Side-chain substitutions in a minibinder against a DnaD domain protein

The starting design is a 65-residue minibinder that lays its second and third helices against its target, a DnaD domain protein from Peribacillus.

Target sequence: MNSDTENKKQELIEHLNKTTPEERFAQLSWGLKPSKSELATIQKLKDSGLPDGVVNVLIEYVLLKSDLNFPNHVAMKIGLHWIRTKVSTVEQAMEKAKKEHKRYQHWVNSKEKEKNQPQKITELDSIKGAIKAGLSDEQLGRYVRVLLS

Starting binder sequence: NKSVSKEIEELLRKLEEAAKKMDFKEVYRLLKELHKLRPHFSPKQRKRFRRILKRVLEFNFEEDQ

A model of the two together, with the target as the first chain:
Amino acid sequence: MNSDTENKKQELIEHLNKTTPEERFAQLSWGLKPSKSELATIQKLKDSGLPDGVVNVLIEYVLLKSDLNFPNHVAMKIGLHWIRTKVSTVEQAMEKAKKEHKRYQHWVNSKEKEKNQPQKITELDSIKGAIKAGLSDEQLGRYVRVLLS
Amino acid sequence: NKSVSKEIEELLRKLEEAAKKMDFKEVYRLLKELHKLRPHFSPKQRKRFRRILKRVLEFNFEEDQ
């Protein structure tokens, strides 16, 4: 890693430590405030002991995993896991998320090398999956609007 | 209008370049500018924006190669 890249990484870490989770959410969500339920989830994570910087990394990771959505149950599951495994700094949170992301990419790549490749998921297949998962009418409406936007 | 659409295209190009350089300050500055133009995005421009934003998030969680 060259010195310019390391300087930019350090600046990002400092920014994340100084940014509120509400502000970070908005930066990545069209400048829009979190919904009441999203804010409640963020507040629960803060109240459970995660520092603002760690919650900020969690927000980014949940958005990445969830197609730029913030499903409260996904956020809580990851947040509780980070609390149990004592993730307490931005650096630790980034390292943990990087390992999980790498593991997932390795799994996906190994499945693509198998002769029986899974069918490519289309927008319709994504909607079918959400229906099978038992999403409520409200959740489906939001999901469909995101897919078609 | 075509002038606003050209502005959106230029900002998206700049955003993509800033993301490749891992220039987070420029990324967030450009996100602010693009947010102001949200009502004017076409469906294609919104799809491109989402793709770039996912790349920004992915870069934060990639291992050094």
């Amino acid at each position: 890693m060259n010195s310019d890249t390391e300087n930019k990484k350090q600046e990002l870490i400092e920014h994340l430590n100084k940014t509120t989770p509400e502000e970070r959410f908005a930066q990545l969500s069209w400048g829009l405030k979190p919904s009441k339920s999203e804010l409640a989830t963020i507040q629960k994570l803060k109240d459970s002991g995660l520092p603002d910087g760690v919650v900020n990394v969690l927000i980014e990771y949940v958005l990445l995993k969830s197609d730029l959505n913030f499903p409260n149950h996904v956020a809580m599951k990851i947040g509780l896991h980070w609390i149990r495994t004592k993730v307490s700094t931005v650096e630790q949170a980034m390292e943990k998320a990087k390992k999980e992301h790498k593991r997932y990419q390795h799994w996906v790549n190994s499945k693509e090398k198998e002769k029986n490749q899974p069918q490519k998921i289309t927008e319709l297949d994504s909607i079918k999956g959400a229906i099978k998962a038992g999403l409520s009418d409200e959740q489906l409406g939001r999901y469909v609007r995101v897919l078609l936007s | 209008n075509k002038s606003v659409s050209k502005e959106i295209e230029e900002l998206l190009r700049k955003l993509e370049e800033a993301a490749k350089k891992m220039d987070f300050k420029e990324v967030y500055r450009l996100l602010k500018e693009l947010h102001k133009l949200r009502p004017h995005f076409s469906p294609k421009q919104r799809k491109r924006f989402r793709r770039i934003l996912k790349r920004v998030l992915e870069f934060n969680f990639e291992e050094d190669q």

From the binder's second helix, Phe24 rests on target Glu11, Leu12 and His15, while binder His35, Arg38, Phe41 and Phe49 gather around Trp30 in a target loop. Along the third helix, Arg50 and Lys54 pair with target Asp67, and binder Leu53, Leu57 and Phe61 cover a largely nonpolar surface. Every structure and binding outcome here is predicted, and none is measured. Each mutant is built on and compared with the baseline, the best design so far.

1. The first mutant changes binder Asp23 to Ser, Leu57 to Gln and Glu58 to Ala. Asp23, in a loop, grazes target Lys8; on the third helix, Leu57 lies against target Leu28, Glu60, Leu63 and Leu64, the last of which Glu58 also touches. The combination is predicted to destabilize the complex greatly. No reliable binding arrangement emerges. A polar amide probably suits the leucine patch poorly, although its effect cannot be separated from the others.

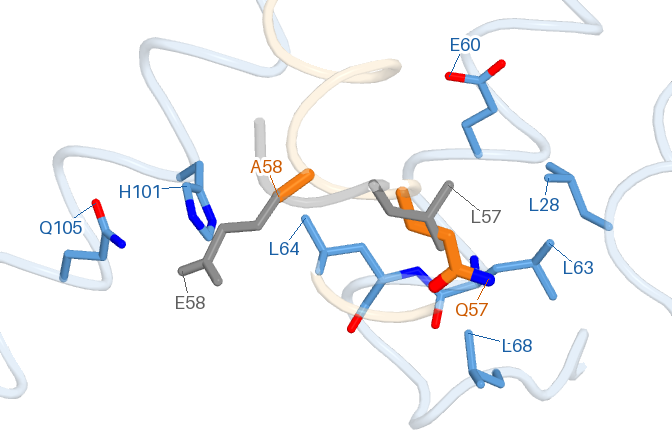
Leu57 to Gln and Glu58 to Ala, overlaid on the baseline pose near target Leu28, Leu63 and Leu64, with old side chains gray, new ones orange and target residues blue. Here and below, any dashes link polar atoms that lie close in one sampled model; the text follows the consensus of the predictions, so the two can differ.

2. Binder Leu53, which rests on target Leu68 from the third helix, changes to Val. This is predicted to destabilize the complex. Valine keeps that contact and adds target Leu28, and binder Phe24, Asn60 and Phe61 also gain neighbors, so the contacts do not explain the loss. Valine's lower preference for helices may contribute.

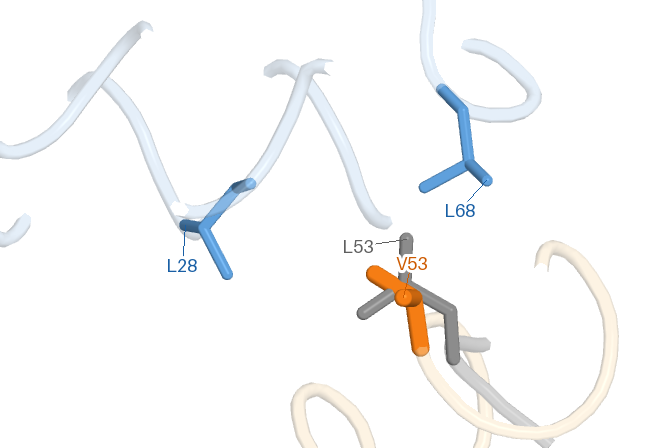
Leu53 to Val beside target Leu28 and Leu68.

3. The substitution is Phe61 to Ile, at the end of the binder's third helix, where the ring sits among target Val57, Glu60, Tyr61, Leu64, Ala97 and His101. A large destabilization is predicted. Isoleucine touches target Tyr61, Ala97, Lys98 and His101 but loses Val57, Glu60 and Leu64. Nonpolar character alone seems insufficient, probably because filling this pocket takes the reach and flat face of a ring.

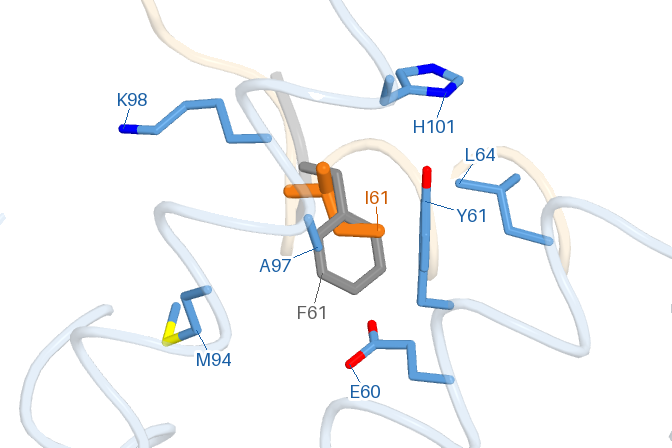
Phe61 to Ile among target Glu60, Tyr61, Leu64, Ala97 and His101.

4. Binder Phe61, seated between target Tyr61, Leu64 and Ala97, now changes to Asp. The mutant is predicted to destabilize the complex severely. The binder cannot be placed with confidence, plausibly because a short carboxylate leaves the pocket unfilled and is costly to remove from water beside target Glu60.

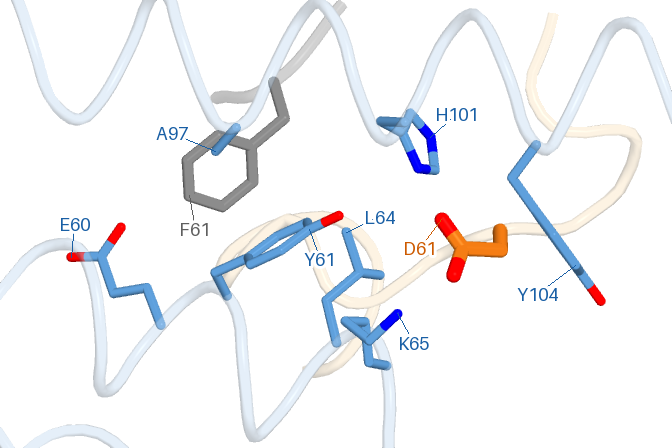
Phe61 to Asp, superimposed on the baseline pose near target Glu60, Tyr61 and Leu64.

5. This mutant combines Arg38 to Tyr, Arg50 to Ala and Asp64 to Gly. Binder Arg38 leans on target Trp30; Arg50 forms a salt bridge and a hydrogen bond with target Asp67 and touches Leu68; Asp64, in the binder's tail, meets target Met1. Together the changes are predicted to be strongly destabilizing. Tyr38 and Ala50 both contact target Trp30, but binder His35 and Phe41 leave it, and Gly64 has no lasting partner. Both the lost charge pair and the rearranged tryptophan site could be responsible.

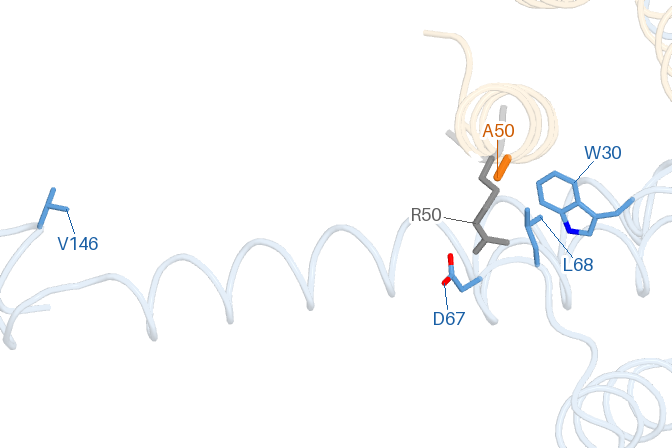
Arg50 to Ala with target Trp30, Asp67 and Leu68.

6. Binder Tyr28 changes to Trp, Phe41 to Leu and Phe61 to Asn. In the baseline, Tyr28 hydrogen-bonds from the second helix to target Arg24, the loop residue Phe41 touches target Trp30, and Phe61 fills its pocket. The prediction is a much less stable complex, with no dependable pose. A small polar residue in the pocket is a likely cause, given the single substitutions there, though the other changes may add to it.

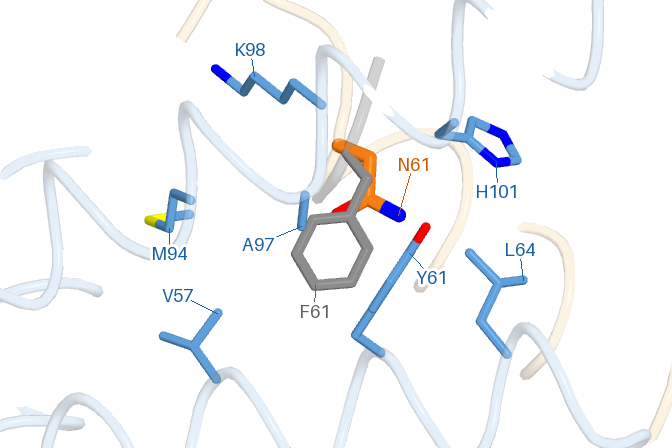
Phe61 to Asn, placed on the baseline pose among target Val57, Tyr61, Leu64 and Ala97.

7. Phe61 to Glu replaces the binder ring that lies against target Val57, Tyr61 and Leu64. It is predicted to destabilize the complex by a wide margin. The binder's position is uncertain, which suggests that the extra length of glutamate over aspartate does not make a charge acceptable here.

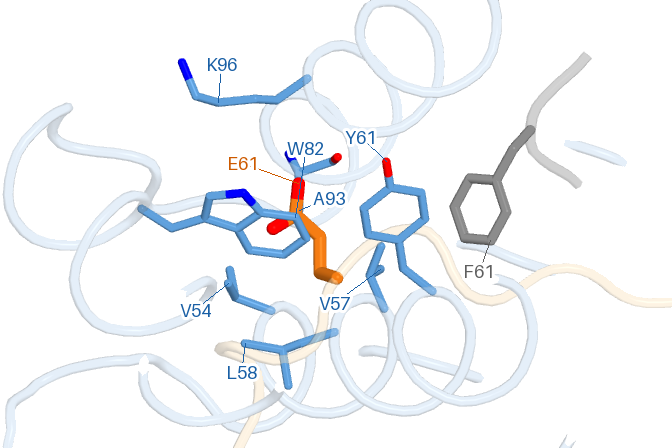
Phe61 to Glu, overlaid on the baseline pose with target Val57, Leu58, Tyr61 and Trp82.

8. The substitutions are His35 to Asn, Arg50 to Ala and Phe61 to Ile. Binder His35, on the second helix, touches target Gln27 and Trp30 and hydrogen-bonds to the Gly31 backbone; Arg50 pairs with target Asp67, and Phe61 occupies the pocket. The set is predicted to destabilize the complex greatly. It yields no trustworthy contacts. Ile61 was very costly alone and may suffice to explain this, so little can be concluded about its companions.

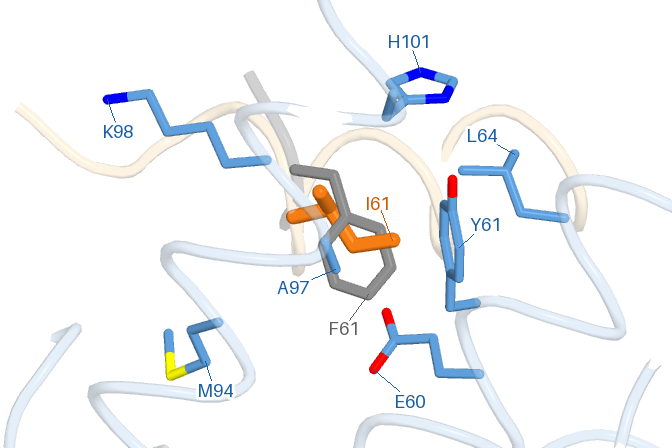
Phe61 to Ile near target Tyr61, Leu64, Met94 and Ala97.

9. Binder Lys21 changes to His, Tyr28 to Phe and His35 to Asp. Lys21, on the first helix, brushes target Lys8, while Tyr28 bonds to target Arg24 and His35 lies along the target's Trp30 loop. A large loss of stability is predicted. His21 makes a backbone hydrogen bond with target Lys8, and Phe28 meets target Leu12, His15 and Arg24, but Asp35 only skims target Ala26 and binder Phe41 leaves Trp30. A looser hold on that loop may outweigh the gains.

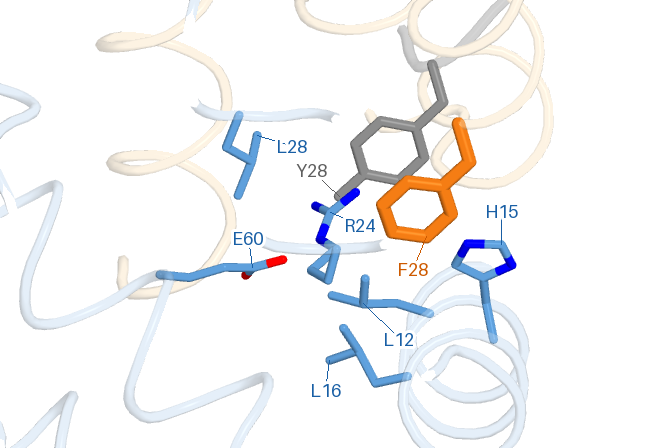
Tyr28 to Phe beside target Leu12, His15 and Arg24.

10. This mutant carries Met22 to Tyr, Arg50 to Met and Asp64 to Ser. The binder's loop residue Met22 lightly touches target Lys8, Arg50 engages target Asp67 and Leu68, and Asp64 meets target Met1. The changes are predicted to destabilize the complex sharply, leaving no well-defined pose. Methionine cannot replace arginine's salt bridge, which is one possible cause among the three substitutions.

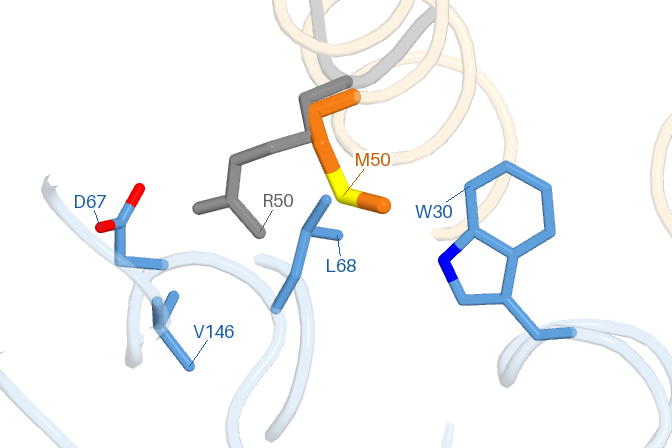
Arg50 to Met, superimposed on the baseline pose near target Trp30, Asp67 and Leu68.

11. Gln65, the binder's terminal residue, has no persistent target contact and changes to Asn. Predicted stability is essentially unchanged, and the substitution is not kept. Asparagine also finds no partner, although binder Phe61 picks up target Lys98. Shortening a free amide presumably matters little.

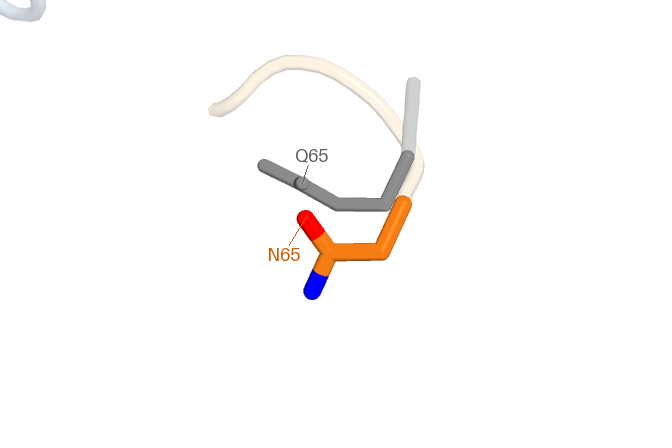
Gln65 to Asn, with no target residue near enough to draw.

12. Binder Asp23, at the edge of contact with target Lys8, changes to Glu. The complex is predicted to be about as stable as before, so the starting design remains the baseline. Glutamate likewise only grazes Lys8, while binder Met22 settles against it. Keeping the same charge at the rim appears to be neutral.

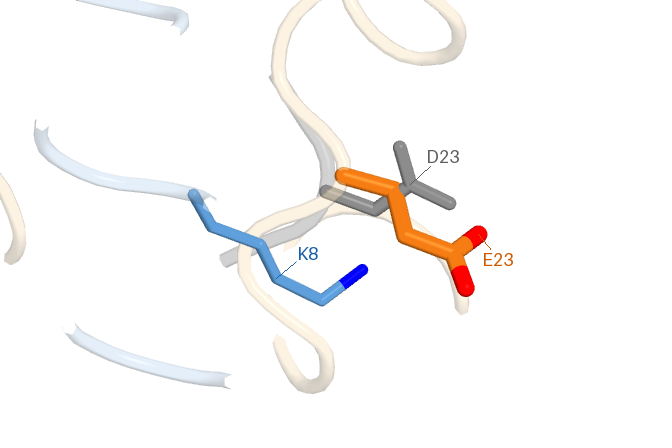
Asp23 to Glu beside target Lys8.

13. Three binder rings are replaced: Phe24 to Ile, Phe41 to Val and Phe61 to Asn. They contact, respectively, the target helix bearing Leu12 and His15, target Trp30, and the pocket beside target Tyr61. The mutant is predicted to be heavily destabilizing. No convincing placement is found. The loss of the pocket ring is again a reasonable suspect, but it is not isolated here.

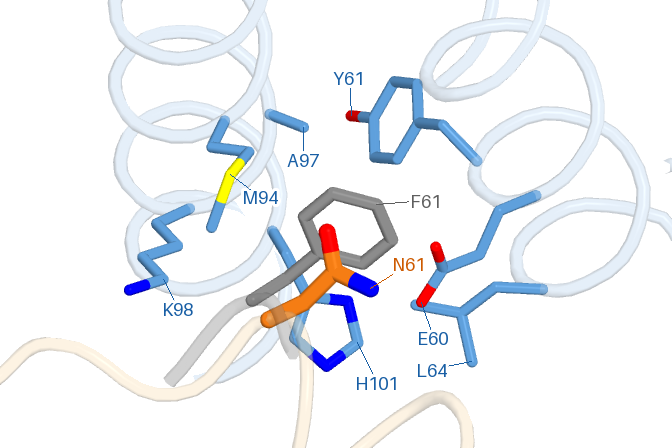
Phe61 to Asn among target Tyr61, Leu64, Ala97 and His101.

14. Binder Tyr28 changes to Val, His35 to Asn and Glu63 to Met. Tyr28 bonds to target Arg24, His35 bonds to the backbone of target Gly31, and Glu63, in the tail, lies near the like charge of target Glu95. The combination is predicted to stabilize the complex and becomes the baseline. Val28 rests on target His15; Asn35 hydrogen-bonds to the backbone of target Gln27 while staying against Trp30 and Gly31; Met63 reaches target Lys9 and Leu12. Relief of charge repulsion, new nonpolar packing and the amide's hydrogen bond may each help, but none can be credited alone.

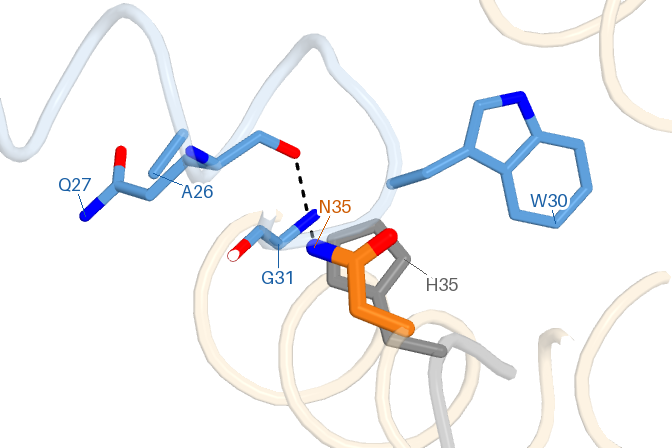
His35 to Asn with target Ala26, Gln27, Trp30 and Gly31.

15. Binder Phe24, which in this baseline lies on target Leu12 and His15, changes to Val. This is predicted to stabilize the complex further and is carried forward. Valine keeps those neighbors and adds target Glu11, while binder Val28 gains target Gln27. A compact side chain may let the second helix sit more snugly.

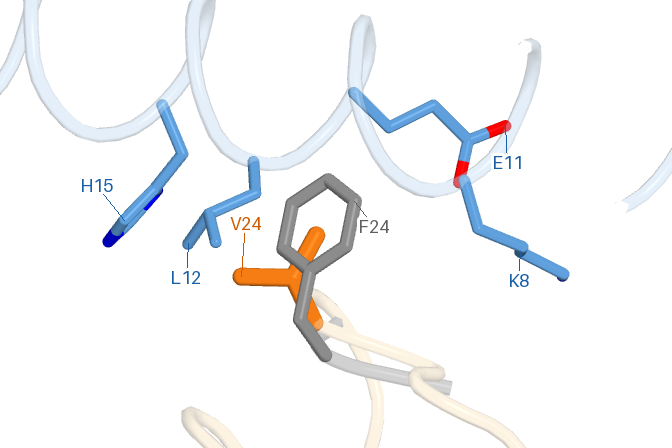
Phe24 to Val against target Lys8, Glu11, Leu12 and His15.

16. The substitutions are Arg38 to Phe, Phe49 to Asp and Phe61 to Ile. Binder Arg38 and Phe49 flank target Trp30, and Phe61 fills a pocket that now includes target Met94. The mutant is predicted to destabilize the complex greatly. The binder shifts: Phe38 holds Trp30, but Asp49 scarcely reaches it, Phe41 leaves it, and Ile61 touches only target Lys98. Binder Glu62 also loses its salt bridge to that lysine. Weakening both nonpolar sites at once probably accounts for the result.

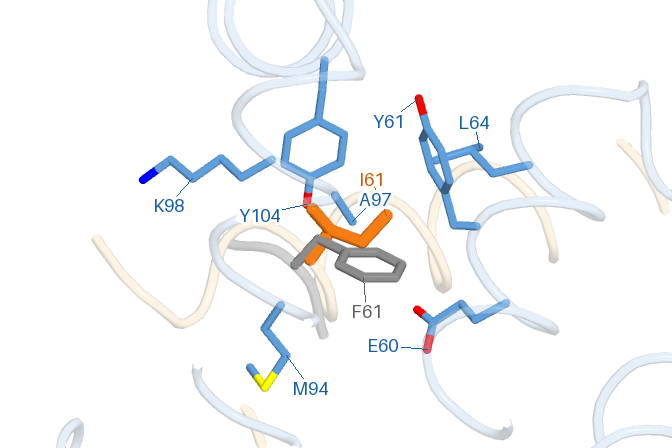
Phe61 to Ile near target Tyr61, Met94, Ala97 and Lys98.

17. Binder Arg38 changes to Tyr, Phe61 to Ile and Gln65 to Asn. The first touches target Trp30, the second sits in the pocket, and the third is free. Once more a large destabilization is predicted, and the pose is unresolved. Since Asn65 alone was neutral and Ile61 alone very costly, the pocket seems still to need its ring, although Tyr38 may contribute.

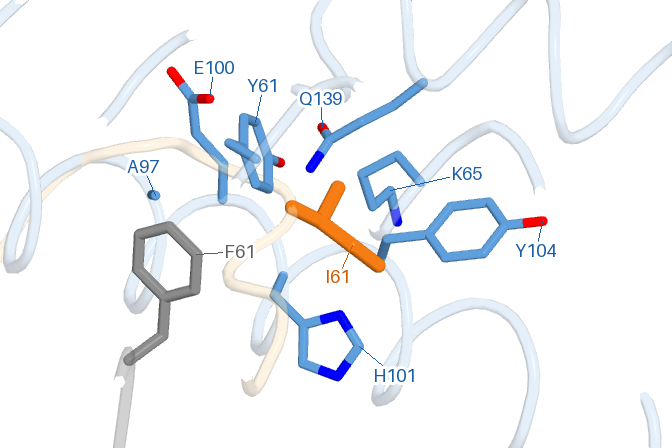
Phe61 to Ile, overlaid on the baseline pose near target Tyr61, Ala97 and His101.

18. Leu31, on the binder's second helix, makes only glancing contact with target Gln27 and Leu28, and changes to Gln. The substitution is predicted to destabilize the complex and is not kept. Glutamine brushes the same residues and target Arg24, while binder Val28 loses target Gln27 and binder Glu62 loses its salt bridge to target Lys98. Leucine may help indirectly, by supporting the packing that positions other side chains.

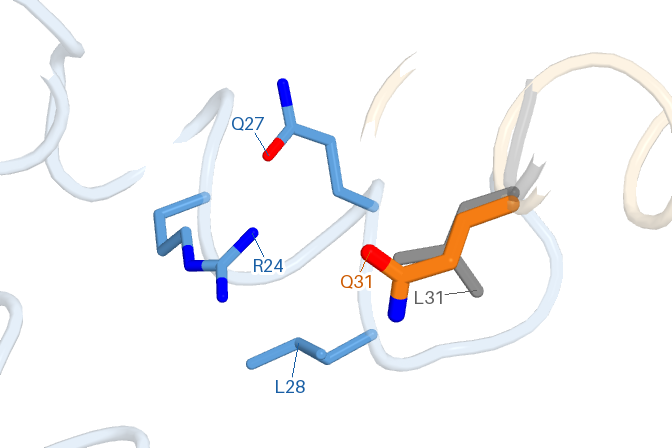
Leu31 to Gln beside target Arg24, Gln27 and Leu28.

The best design overall is mutant 15, which differs from the start by Phe24 to Val, Tyr28 to Val, His35 to Asn and Glu63 to Met. It is predicted to form a more stable complex than the starting design, and its interface is modelled with confidence.

Final binder sequence: NKSVSKEIEELLRKLEEAAKKMDVKEVVRLLKELNKLRPHFSPKQRKRFRRILKRVLEFNFEMDQ

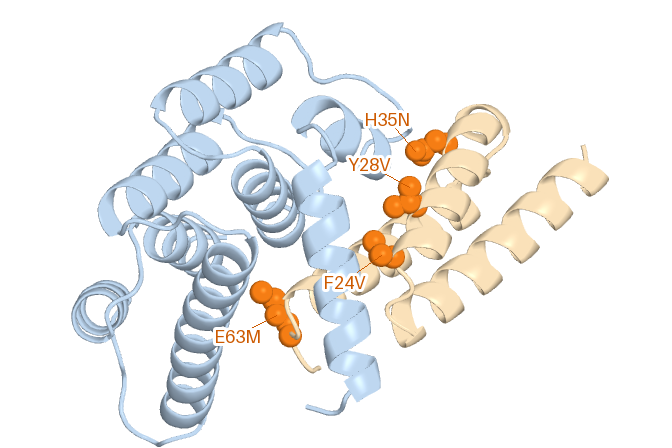
The final complex, with the target pale blue, the binder pale orange and the side chains that differ from the start as orange spheres.

For this target, the predictions most clearly favor phenylalanine at binder position 61, in the pocket lined by target Val57, Tyr61, Leu64, Met94 and Ala97. They also prefer leucine to valine at binder position 53, and leucine to glutamine at 31. Combined substitutions give less direct support for keeping binder Leu57 on the target's leucine patch, Arg50 paired with target Asp67, and Arg38, Phe41 and Phe49 around target Trp30.

Along the binder's second helix, smaller residues can serve better: valine is favored at 24, and Val28 and Asn35 are favored together with an uncharged Met63. That methionine lies on target Leu64 and His101 in the final model, so its placement appears variable. Conservative changes at binder positions 23 and 65 make little predicted difference. The predictions argue against isoleucine or an acid at binder position 61 and, more tentatively, against polar residues at 49 or 57, aspartate at 35, and removing the positive charge at 50.